# Reading a Beta Strand with an Antibody: Substitutions Against a DUF5678 Protein

The target is a DUF5678 domain-containing protein from the archaeon *Methanococcus maripaludis*; as the name says, the domain's function is unknown. The binder is an antibody Fv, a heavy-chain variable domain paired with a light-chain one. H: and L: mark binder residues by chain, and residues without a prefix belong to the target. Numbering runs sequentially along each chain shown.

Target: MPQGTLFNLKMGYNVVNGIKKPRLQLPRTYDSWIGEYVYISSVNGNIVLSISKLNESDVKRKISYFSNAKVKRPVIVIPDEYSSWVECPILVRIYNCGLIVVAKSE

Starting design: VH: QVQLVQSGAEVKKPGASVKVSCKASGYTVGKYRLNWVRQAPGQGLEWMGWIRASFGNANYAQKVQGRVTMTADTSTSTAYMDLRSLRSDDTAVYYCARSSVHADRGDGYFMDVWGQGTTVTVSS VL: DIVMTQTPLSLSVTPGQPASISCKSSQSLDDDDDDPDLYWYLQKPGQPPQLLIYEKSNRASGVPDRFSGSGSGTDFTLKISRVEAEDVGIYYCMQEESDYYTFGQGTKVEIK

Predicted structure:
Amino acid sequence: MPQGTLFNLKMGYNVVNGIKKPRLQLPRTYDSWIGEYVYISSVNGNIVLSISKLNESDVKRKISYFSNAKVKRPVIVIPDEYSSWVECPILVRIYNCGLIVVAKSE
Amino acid sequence: QVQLVQSGAEVKKPGASVKVSCKASGYTVGKYRLNWVRQAPGQGLEWMGWIRASFGNANYAQKVQGRVTMTADTSTSTAYMDLRSLRSDDTAVYYCARSSVHADRGDGYFMDVWGQGTTVTVSS
Amino acid sequence: DIVMTQTPLSLSVTPGQPASISCKSSQSLDDDDDDPDLYWYLQKPGQPPQLLIYEKSNRASGVPDRFSGSGSGTDFTLKISRVEAEDVGIYYCMQEESDYYTFGQGTKVEIK
């Protein structure tokens, strides 16, 4: 089922010990995804998040929200290896089956 | 508003199967996890598993893994729990319960709406 | 699997007196940046369970302030500062970890 919704977003961040750490923030229309878990992997230079493992070593992350936000939007902690993506434009394709594909816009 | 209404009581023999239904109204079934929780007579609550139809996935408690199948039909707004190879210790009240997130209050995934319960009795 | 152990399993309380229920997990429930996914439910006689406390210490809407939750790591507590007749029932702690839910055994609270 290759139908996915494409968004033009920016890779967000949270400041941890003075360092910007990457965070993927999804549109509010996906607020029902908060509390679910996704596995994060790298496929052809893209970040792939899925409710199912692609690799045994994939990191599992809970979809959460920023604790101080007035409006709760889904937030996913992105591994530090993508720190160079912070504040970069990204293309995010979200599939209703729980697959998210993130590419750098360039 | 949001309601979960379950099918009626069942009496089964050991070795049989039971399929309990849970009809949702007031929201889109499959948008959230739908849990099944059972309670044996005089006993506590036991989580059995959940299904999330929008993702096409389910997760089952280890104790019932292999004997249970949870499904949902979004066209009829109805979820089902099918428990096979019944034993006398499967005698319980079976609840369906929706997990949801309260957008204004927190990030927990807690069970906020419960069905009325379905009594399943397994006896020889 | 995480095991949740409640003590006591039964509690008989004089009206107006405090009550305290312990819930211990077999593994730490602490998360890096968030409060633990630890919940308390009350099941009144003949009813499905209802939420009292979410994320360890937050009262659900409509829950009186005589109910409070606390704890960390493996040790969590529900306190009722002054037990009233309407508080009778079975109290359960519940946790969520990696897509699994686990209830404690329940604590029956009765009025003497």

All the structures here, and every claim about better or worse binding, come from computer prediction; nothing has been measured at the bench.

In the starting model, the heavy chain covers the target's stretch from Ser32 to Glu36. H:Lys31 and H:Tyr32 rest against Ser32, while H:Arg33 and H:Arg52 form salt bridges with Glu36. H:Phe55 lies among Trp33, Glu36, Ile51, Cys97 and Gly98. In the third heavy-chain loop, H:Val101 meets Ile34, H:Asp107 touches Tyr65, and H:Tyr109 contacts Gly35 and Glu36. The light chain brings acid to a basic patch: L:Asp37 and L:Glu96 pair with Lys62, and L:Asp99 with Lys60. L:Glu96 and L:Ser98 also hydrogen-bond to Tyr37.

Each variant below is compared with the reference, the best design so far.

## 1. H:Phe55Leu/H:Asp107Ser/L:Ser98Asp

This variant combines H:Phe55Leu, H:Asp107Ser and L:Ser98Asp. It underperforms the starting design in silico, so the reference is unchanged. In the reference, H:Phe55 has the broadest contact of the three, H:Asp107 touches Tyr65, and L:Ser98 hydrogen-bonds to Tyr37 through its backbone. The model finds no reliable placement for the variant, so there are no new contacts to compare. Leucine is greasy but lacks an aromatic ring, which may matter beside Trp33, though the three substitutions cannot be separated.

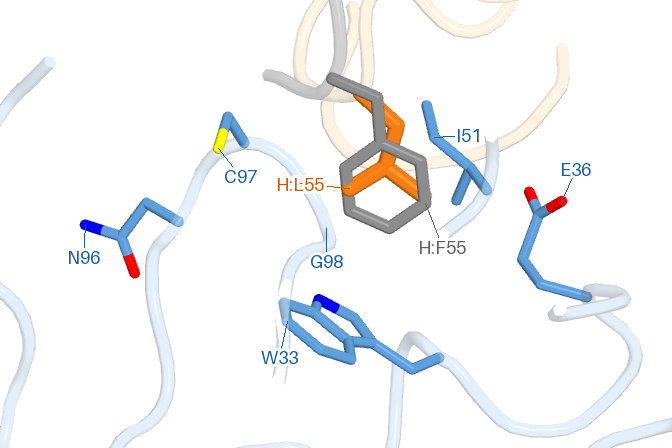
H:Phe55Leu, with the old side chain in gray, the new one in orange and target residues including Trp33, Glu36 and Ile51 in blue. Throughout, dashed lines are the polar contacts of just the one model drawn; the text follows the consensus of the predictions, so the two can differ.

## 2. H:Asn57Arg/H:Tyr109Gln/L:Asp34Tyr

Here H:Asn57Arg, H:Tyr109Gln and L:Asp34Tyr arrive together. The variant outperforms the reference in silico and replaces it. H:Asn57 only grazes Ile51, whereas H:Arg57 packs against it and its side chain hydrogen-bonds to that residue's backbone. H:Gln109 keeps the hydrogen bond to Glu36 and adds one from its side chain to the backbone of Gly35. L:Tyr34 gives up a hydrogen bond to Ser64 and packs on it instead. Elsewhere, the backbones of H:His102 and H:Ala103 now hydrogen-bond to Lys72, and that of H:Gly106 to Tyr65. Longer polar side chains probably help by reaching the target's exposed backbone, but no single substitution can claim the gain.

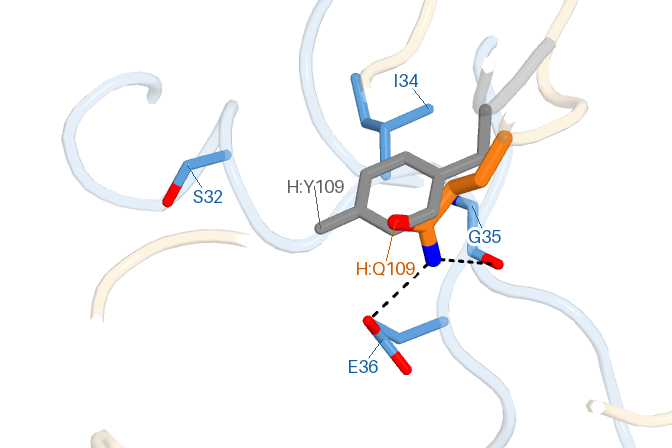
H:Tyr109Gln, drawn with the target's Ser32, Ile34, Gly35 and Glu36.

## 3. H:Asp107Leu

The only change is H:Asp107Leu, in the third heavy-chain loop. It underperforms in silico, and the reference stays. In the current reference, H:Asp107 forms a salt bridge with Lys62, a hydrogen bond with Ser64 and packing contacts with both. H:Leu107 retains only the packing on Ser64. Nearby loop residues pick up backbone hydrogen bonds to Tyr65, but the one from H:His102 to Lys72 disappears. The likely reason for the drop is that leucine, having no charge, cannot answer the lysine.

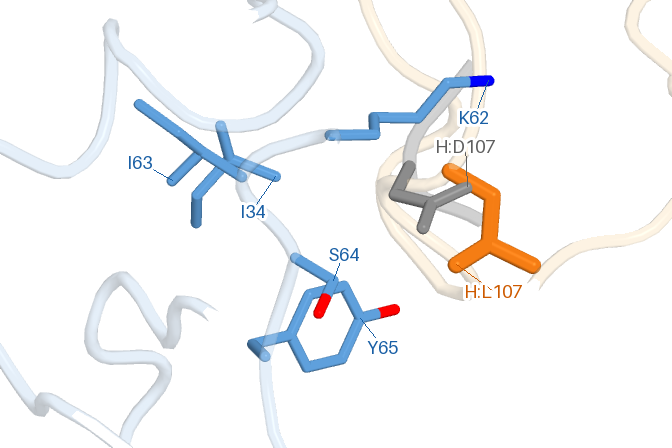
H:Asp107Leu, drawn with the target's Ile34, Lys62, Ile63, Ser64 and Tyr65.

## 4. L:Asp32Glu

L:Asp32Glu lengthens an acidic side chain in the first light-chain loop. It performs on a par with the reference in silico and is not carried forward. L:Asp32 has no lasting contact with the target; L:Glu32 packs on Val16, while H:Tyr32 loses its contact with Ser32. The negative charge is the same in both, which fits a result that hardly moves.

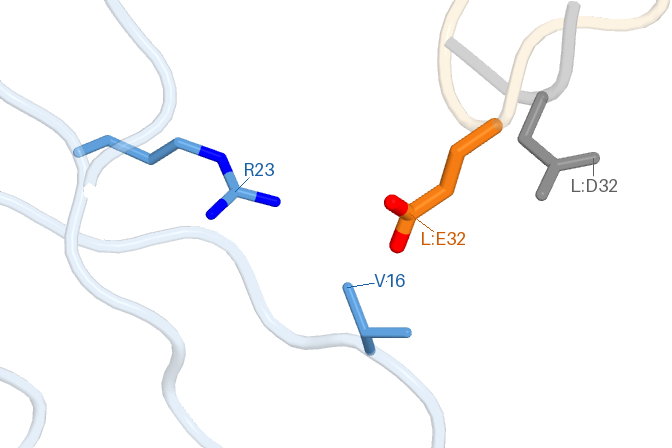
L:Asp32Glu, drawn with the target's Val16 and Arg23.

## 5. H:Lys31Gln/H:Gly106Asp/L:Glu96Val

Three loops change at once, through H:Lys31Gln, H:Gly106Asp and L:Glu96Val. The variant underperforms by a wide margin in silico, and the reference stands. There, H:Lys31 packs on Ser32, the backbone of H:Gly106 hydrogen-bonds to Tyr65, and L:Glu96 both hydrogen-bonds to Tyr37 and forms a salt bridge with Lys62. No dependable placement emerges for the variant. Valine can make neither of the polar contacts of L:Glu96, a plausible part of the loss, but the share of each substitution is unknown.

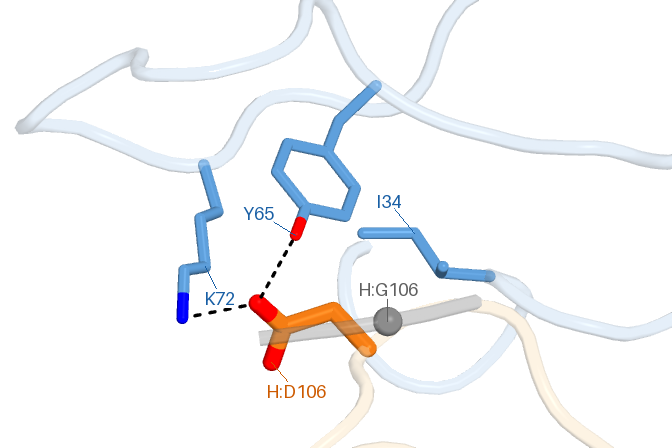
H:Gly106Asp, drawn with the target's Ile34, Tyr65 and Lys72.

## 6. L:Asp37Arg

L:Asp37Arg reverses a charge in the first light-chain loop. Surprisingly, it comes out level with the reference in silico, which is retained. L:Asp37 forms a salt bridge with Lys62. L:Arg37 instead sits near that lysine with the same charge, and L:Glu96 loses its hydrogen bond to Tyr37 and its salt bridge with Lys62. On the other side of the ledger, L:Arg37 makes its own hydrogen bond to Tyr37, which may offset part of the cost.

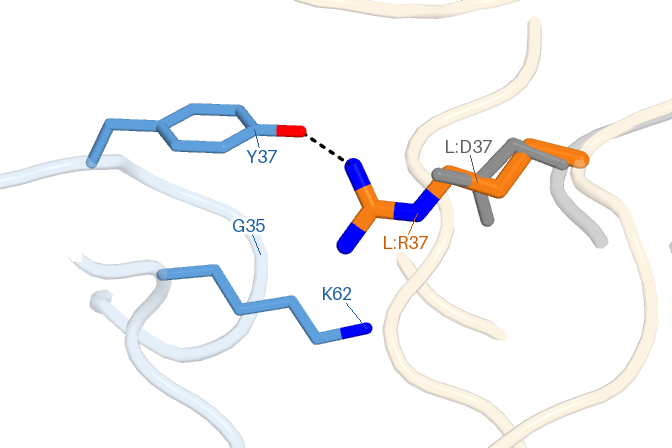
L:Asp37Arg, drawn with the target's Gly35, Tyr37 and Lys62.

## 7. H:Phe55Ser

H:Phe55Ser is tested alone, in the second heavy-chain loop. It falls far short of the reference in silico and is dropped. H:Phe55 packs against Trp33, Glu36, Ile51 and Gly98, and with serine in its place the model no longer settles on a trustworthy arrangement. Serine is small and polar, so it probably cannot fill the space or replace the greasy contact that the phenyl ring provides. With nothing else altered, the predicted loss belongs to this position.

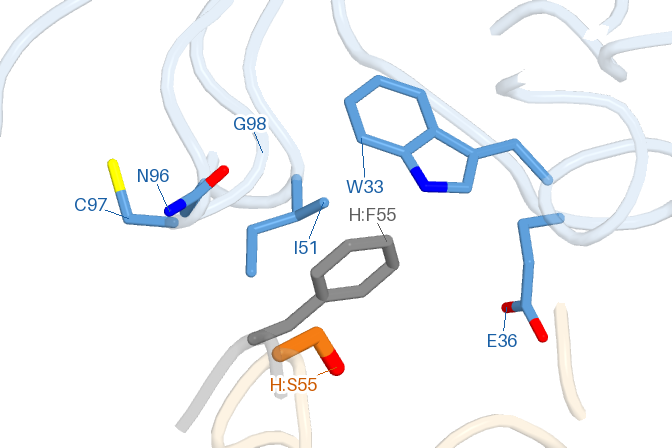
H:Phe55Ser, drawn with target residues including Trp33, Glu36, Ile51 and Gly98.

## 8. H:Gly108Glu/H:Gln109Asn/L:Glu96Ser

This variant joins H:Gly108Glu, H:Gln109Asn and L:Glu96Ser. It underperforms heavily in silico, leaving the reference in place. H:Gly108 merely grazes Lys62, but H:Gln109 hydrogen-bonds to Glu36 and to the backbone of Gly35, and L:Glu96 engages Tyr37 and Lys62. None of these contacts can be traced in the variant, which has no reliable placement. Asparagine has the same amide as glutamine on a shorter chain, so reach may be a problem, though the blame cannot be divided.

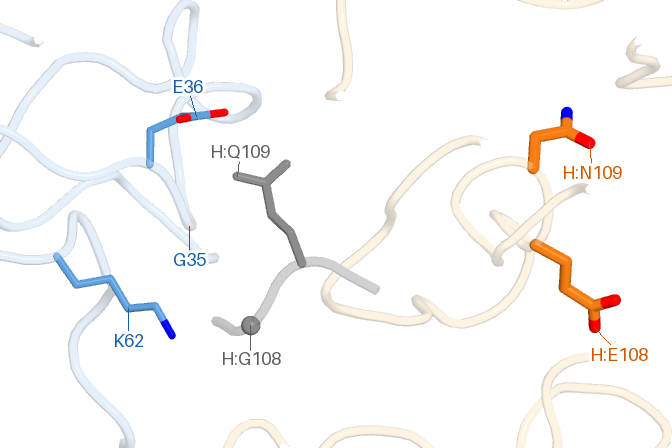
H:Gly108Glu and H:Gln109Asn, with the variant laid onto the earlier design's pose beside the target's Gly35, Glu36 and Lys62.

## 9. H:Arg33Tyr/H:Gly106Leu/H:Asp107Tyr

All three substitutions, H:Arg33Tyr, H:Gly106Leu and H:Asp107Tyr, are in the heavy chain. Together they underperform the reference by a large margin in silico, and it remains. Two salt bridges are at stake, H:Arg33 with Glu36 and H:Asp107 with Lys62, along with the backbone hydrogen bond from H:Gly106 to Tyr65. The variant cannot be placed with any assurance. Tyrosine is normally uncharged, so neither replacement can restore a salt bridge, a likely contributor to the fall.

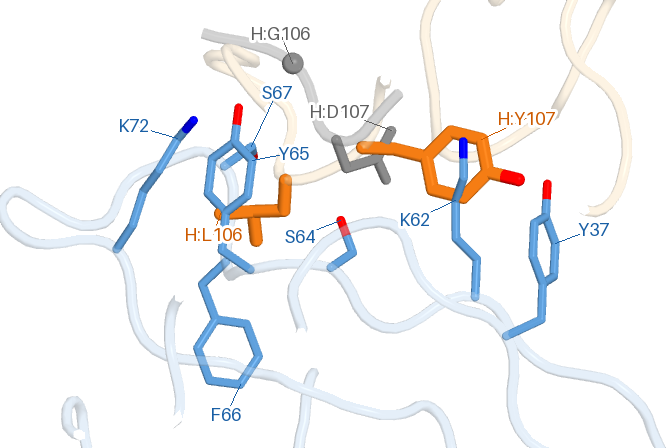
H:Asp107Tyr and H:Gly106Leu, with the variant laid onto the earlier design's pose beside target residues including Lys62, Ser64, Tyr65 and Lys72.

## 10. H:Tyr32Asn/H:Gly106Asn/L:Glu96Leu

H:Tyr32Asn, H:Gly106Asn and L:Glu96Leu are made together. The variant underperforms in silico, so the reference holds. None of the three new residues keeps a lasting contact with the target, where their predecessors met Ser32, Tyr65, and Tyr37 with Lys62. Other light-chain acids partly step in: L:Glu55 pairs with Lys62 and L:Glu97 with Lys60, while L:Asp99 loses its own link to Lys60. This exchange of partners suggests that the binder has shifted, but not which substitution is responsible.

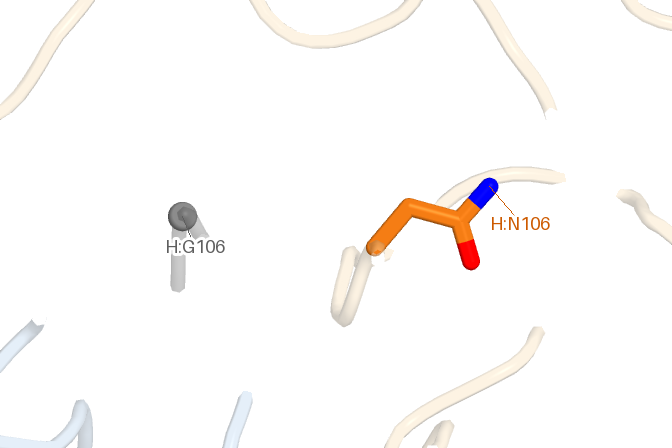
H:Gly106Asn, with the old binder laid onto the new pose and no target residue close enough to be drawn.

## 11. L:Asp33Leu

L:Asp33Leu replaces an acid with a greasy side chain in the first light-chain loop. It outperforms the reference in silico and becomes the new one. L:Asp33 does little more than brush Val77, whereas L:Leu33 packs on Arg61. The gain has a price, since the backbone hydrogen bond from H:Ala103 to Lys72 and the salt bridge between L:Glu96 and Lys62 are both lost. Leucine probably benefits from resting against the carbon-rich part of the arginine side chain.

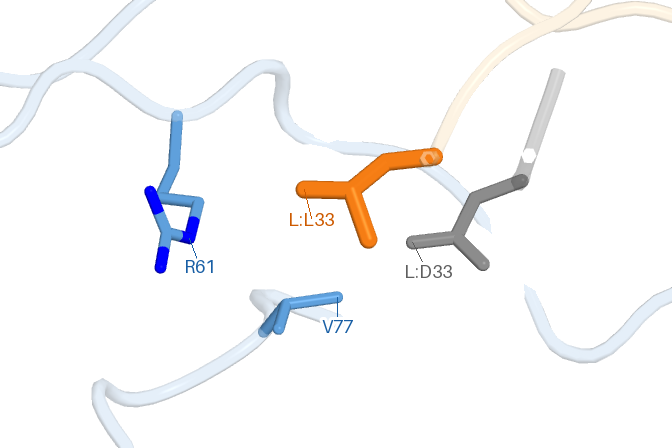
L:Asp33Leu, drawn with the target's Arg61 and Val77.

## 12. L:Asp32Glu

L:Asp32Glu returns, this time beside L:Leu33. Once more it is neither ahead of nor behind the reference in silico, and the reference is kept. Neither the aspartate nor the glutamate holds a lasting contact with the target. L:Tyr34 gains packing on Arg61, with no visible benefit to the prediction. An acid of either length seems acceptable here.

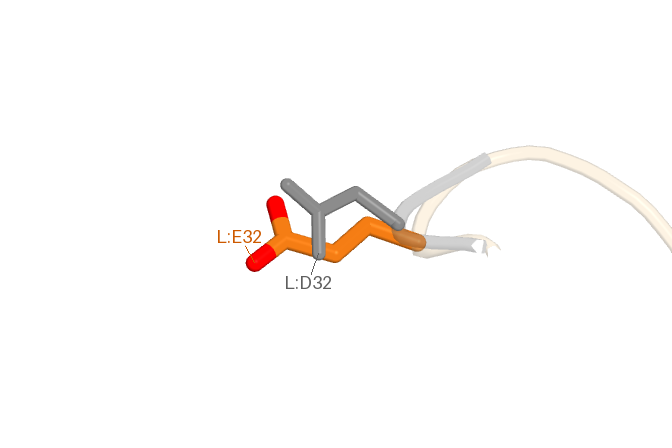
L:Asp32Glu, with no target residue close enough to be drawn.

## 13. H:Asn59Val

H:Asn59Val lies at the edge of the second heavy-chain loop. It outperforms in silico and is carried forward as the new reference. Neither side chain has a lasting contact with the target, and the one recorded gain is distant: L:Tyr34 now packs on Arg61. That same gain accompanied no improvement in the previous variant, so the contacts do not explain this result.

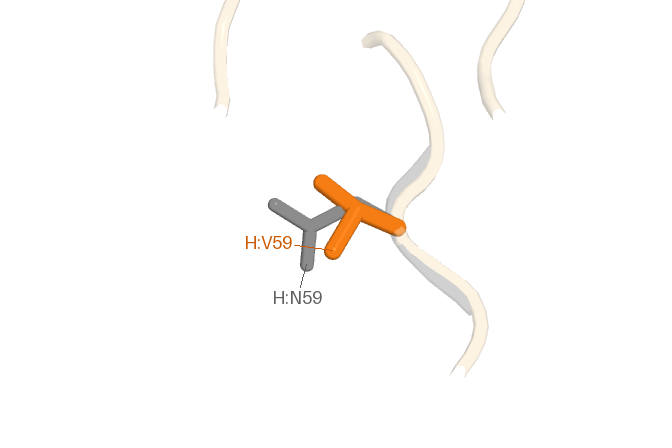
H:Asn59Val, with no target residue close enough to be drawn.

## 14. H:Asp107Leu

H:Asp107Leu is tried again, now on the improved reference. It underperforms by a wide margin in silico, and the reference is untouched. H:Asp107 packs on Lys62, Ser64 and Tyr65, with a salt bridge to the lysine and a hydrogen bond to the serine. H:Leu107 keeps the packing on Ser64 and Tyr65 but loses both polar links. Backbone hydrogen bonds to Lys72 from H:His102, H:Arg105 and H:Gly106 vanish too. As before, the missing negative charge is the likeliest cause.

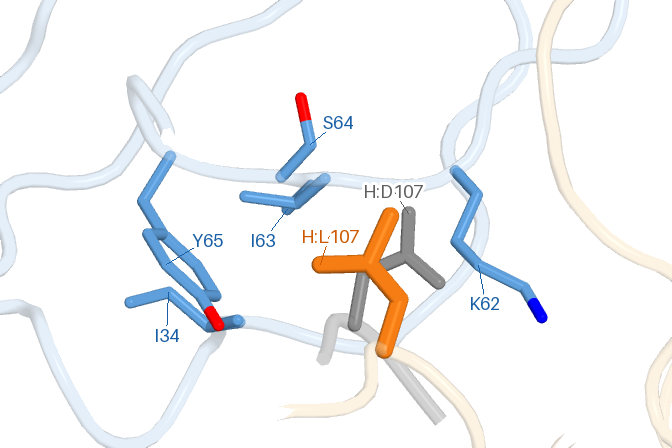
H:Asp107Leu, drawn with the target's Ile34, Lys62, Ile63, Ser64 and Tyr65.

## 15. H:Ser99Ala

H:Ser99Ala removes a hydroxyl at the base of the third heavy-chain loop. It underperforms in silico, so the reference stays. Neither residue has a lasting contact with the target. Even so, the backbone hydrogen bonds from H:Arg105 and H:Gly106 to Lys72 are lost, as is the hydrogen bond from L:Asp35 to Tyr65. The serine may help to hold the loop in shape from within the antibody, though the contacts alone cannot show this.

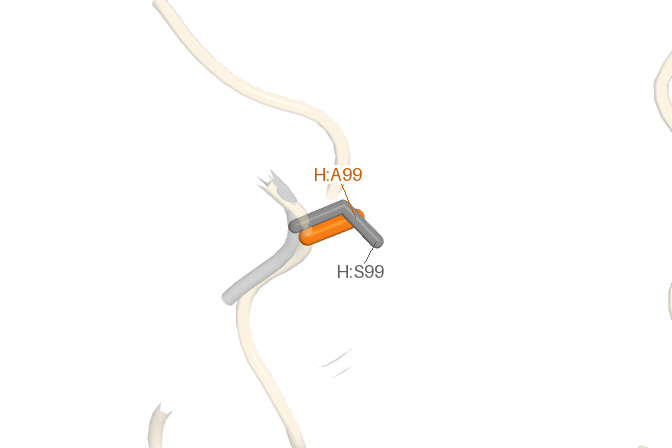
H:Ser99Ala, with no target residue close enough to be drawn.

## 16. H:Tyr32Phe/H:Val101Phe/L:Leu33Ile

H:Tyr32Phe, H:Val101Phe and L:Leu33Ile are all swaps between fairly similar side chains. The variant nevertheless falls far below the reference in silico and is set aside. The direct packing survives: H:Phe32 on Ser32, H:Phe101 on Ile34 and now Tyr65, and L:Ile33 on Arg61 and Val77. What disappears is the set of backbone hydrogen bonds from H:His102 and H:Arg105 to Lys72 and from H:Gly106 to Tyr65. The bulkier phenylalanine at H:101 might push the loop aside, but this combination cannot settle the matter.

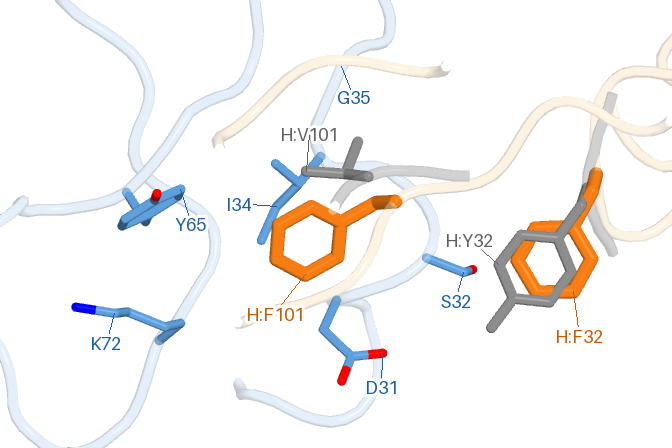
H:Val101Phe and H:Tyr32Phe, drawn with target residues including Ser32, Ile34, Tyr65 and Lys72.

## The final design

The best design is the reference that emerged from H:Asn59Val. It carries H:Asn57Arg, H:Asn59Val, H:Tyr109Gln, L:Asp33Leu and L:Asp34Tyr, and it outperforms the starting design by a wide margin in silico. Its modelled interface is only moderately certain.

Final design: VH: QVQLVQSGAEVKKPGASVKVSCKASGYTVGKYRLNWVRQAPGQGLEWMGWIRASFGRAVYAQKVQGRVTMTADTSTSTAYMDLRSLRSDDTAVYYCARSSVHADRGDGQFMDVWGQGTTVTVSS VL: DIVMTQTPLSLSVTPGQPASISCKSSQSLDDDLYDPDLYWYLQKPGQPPQLLIYEKSNRASGVPDRFSGSGSGTDFTLKISRVEAEDVGIYYCMQEESDYYTFGQGTKVEIK

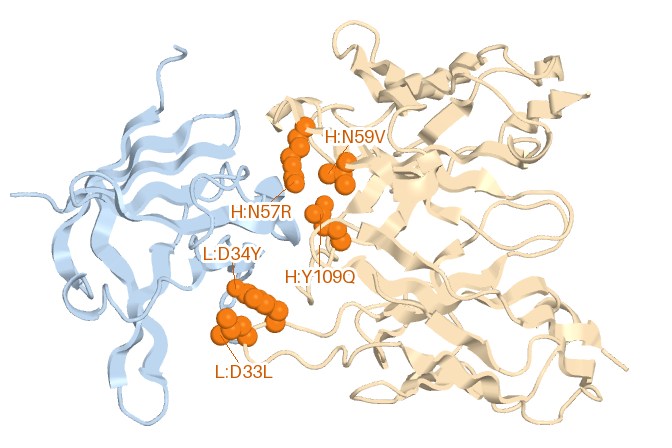
The whole final complex, with the target in pale blue, the binder in pale orange and the side chains that differ from the start as orange spheres.

## What this target wants from a binder

The predictions favor a large aromatic side chain at H:55, set among Trp33, Glu36 and Ile51. Serine alone is very costly there, and leucine appears only in a losing combination. They also favor an acid at H:107, facing Lys62 and Ser64: leucine fails there twice on its own, and serine and tyrosine do no better in company.

Glu36 calls for positive charge, which H:Arg33 and H:Arg52 supply, although H:33 is varied only within a group and H:52 never. Glutamine at H:109 and arginine at H:57 suit the exposed backbone of Gly35 and Ile51, but they earned their place together with L:Tyr34. On the light chain, leucine at L:33 is favored against Arg61 and Val77. Glutamate at L:96 looks worth keeping for Tyr37, since every variant that replaces it loses ground, always alongside other changes. L:Asp37 is less critical than its salt bridge suggests, and L:32 accepts either acid.

The third heavy-chain loop deserves caution. Its backbone reaches Tyr65 and Lys72, and every group that replaces H:Gly106 does worse, as does H:Ser99Ala by itself. The predictions therefore favor leaving the loop's supporting residues alone, keeping charge where the target offers its opposite, and saving greasy bulk for the places that can bury it.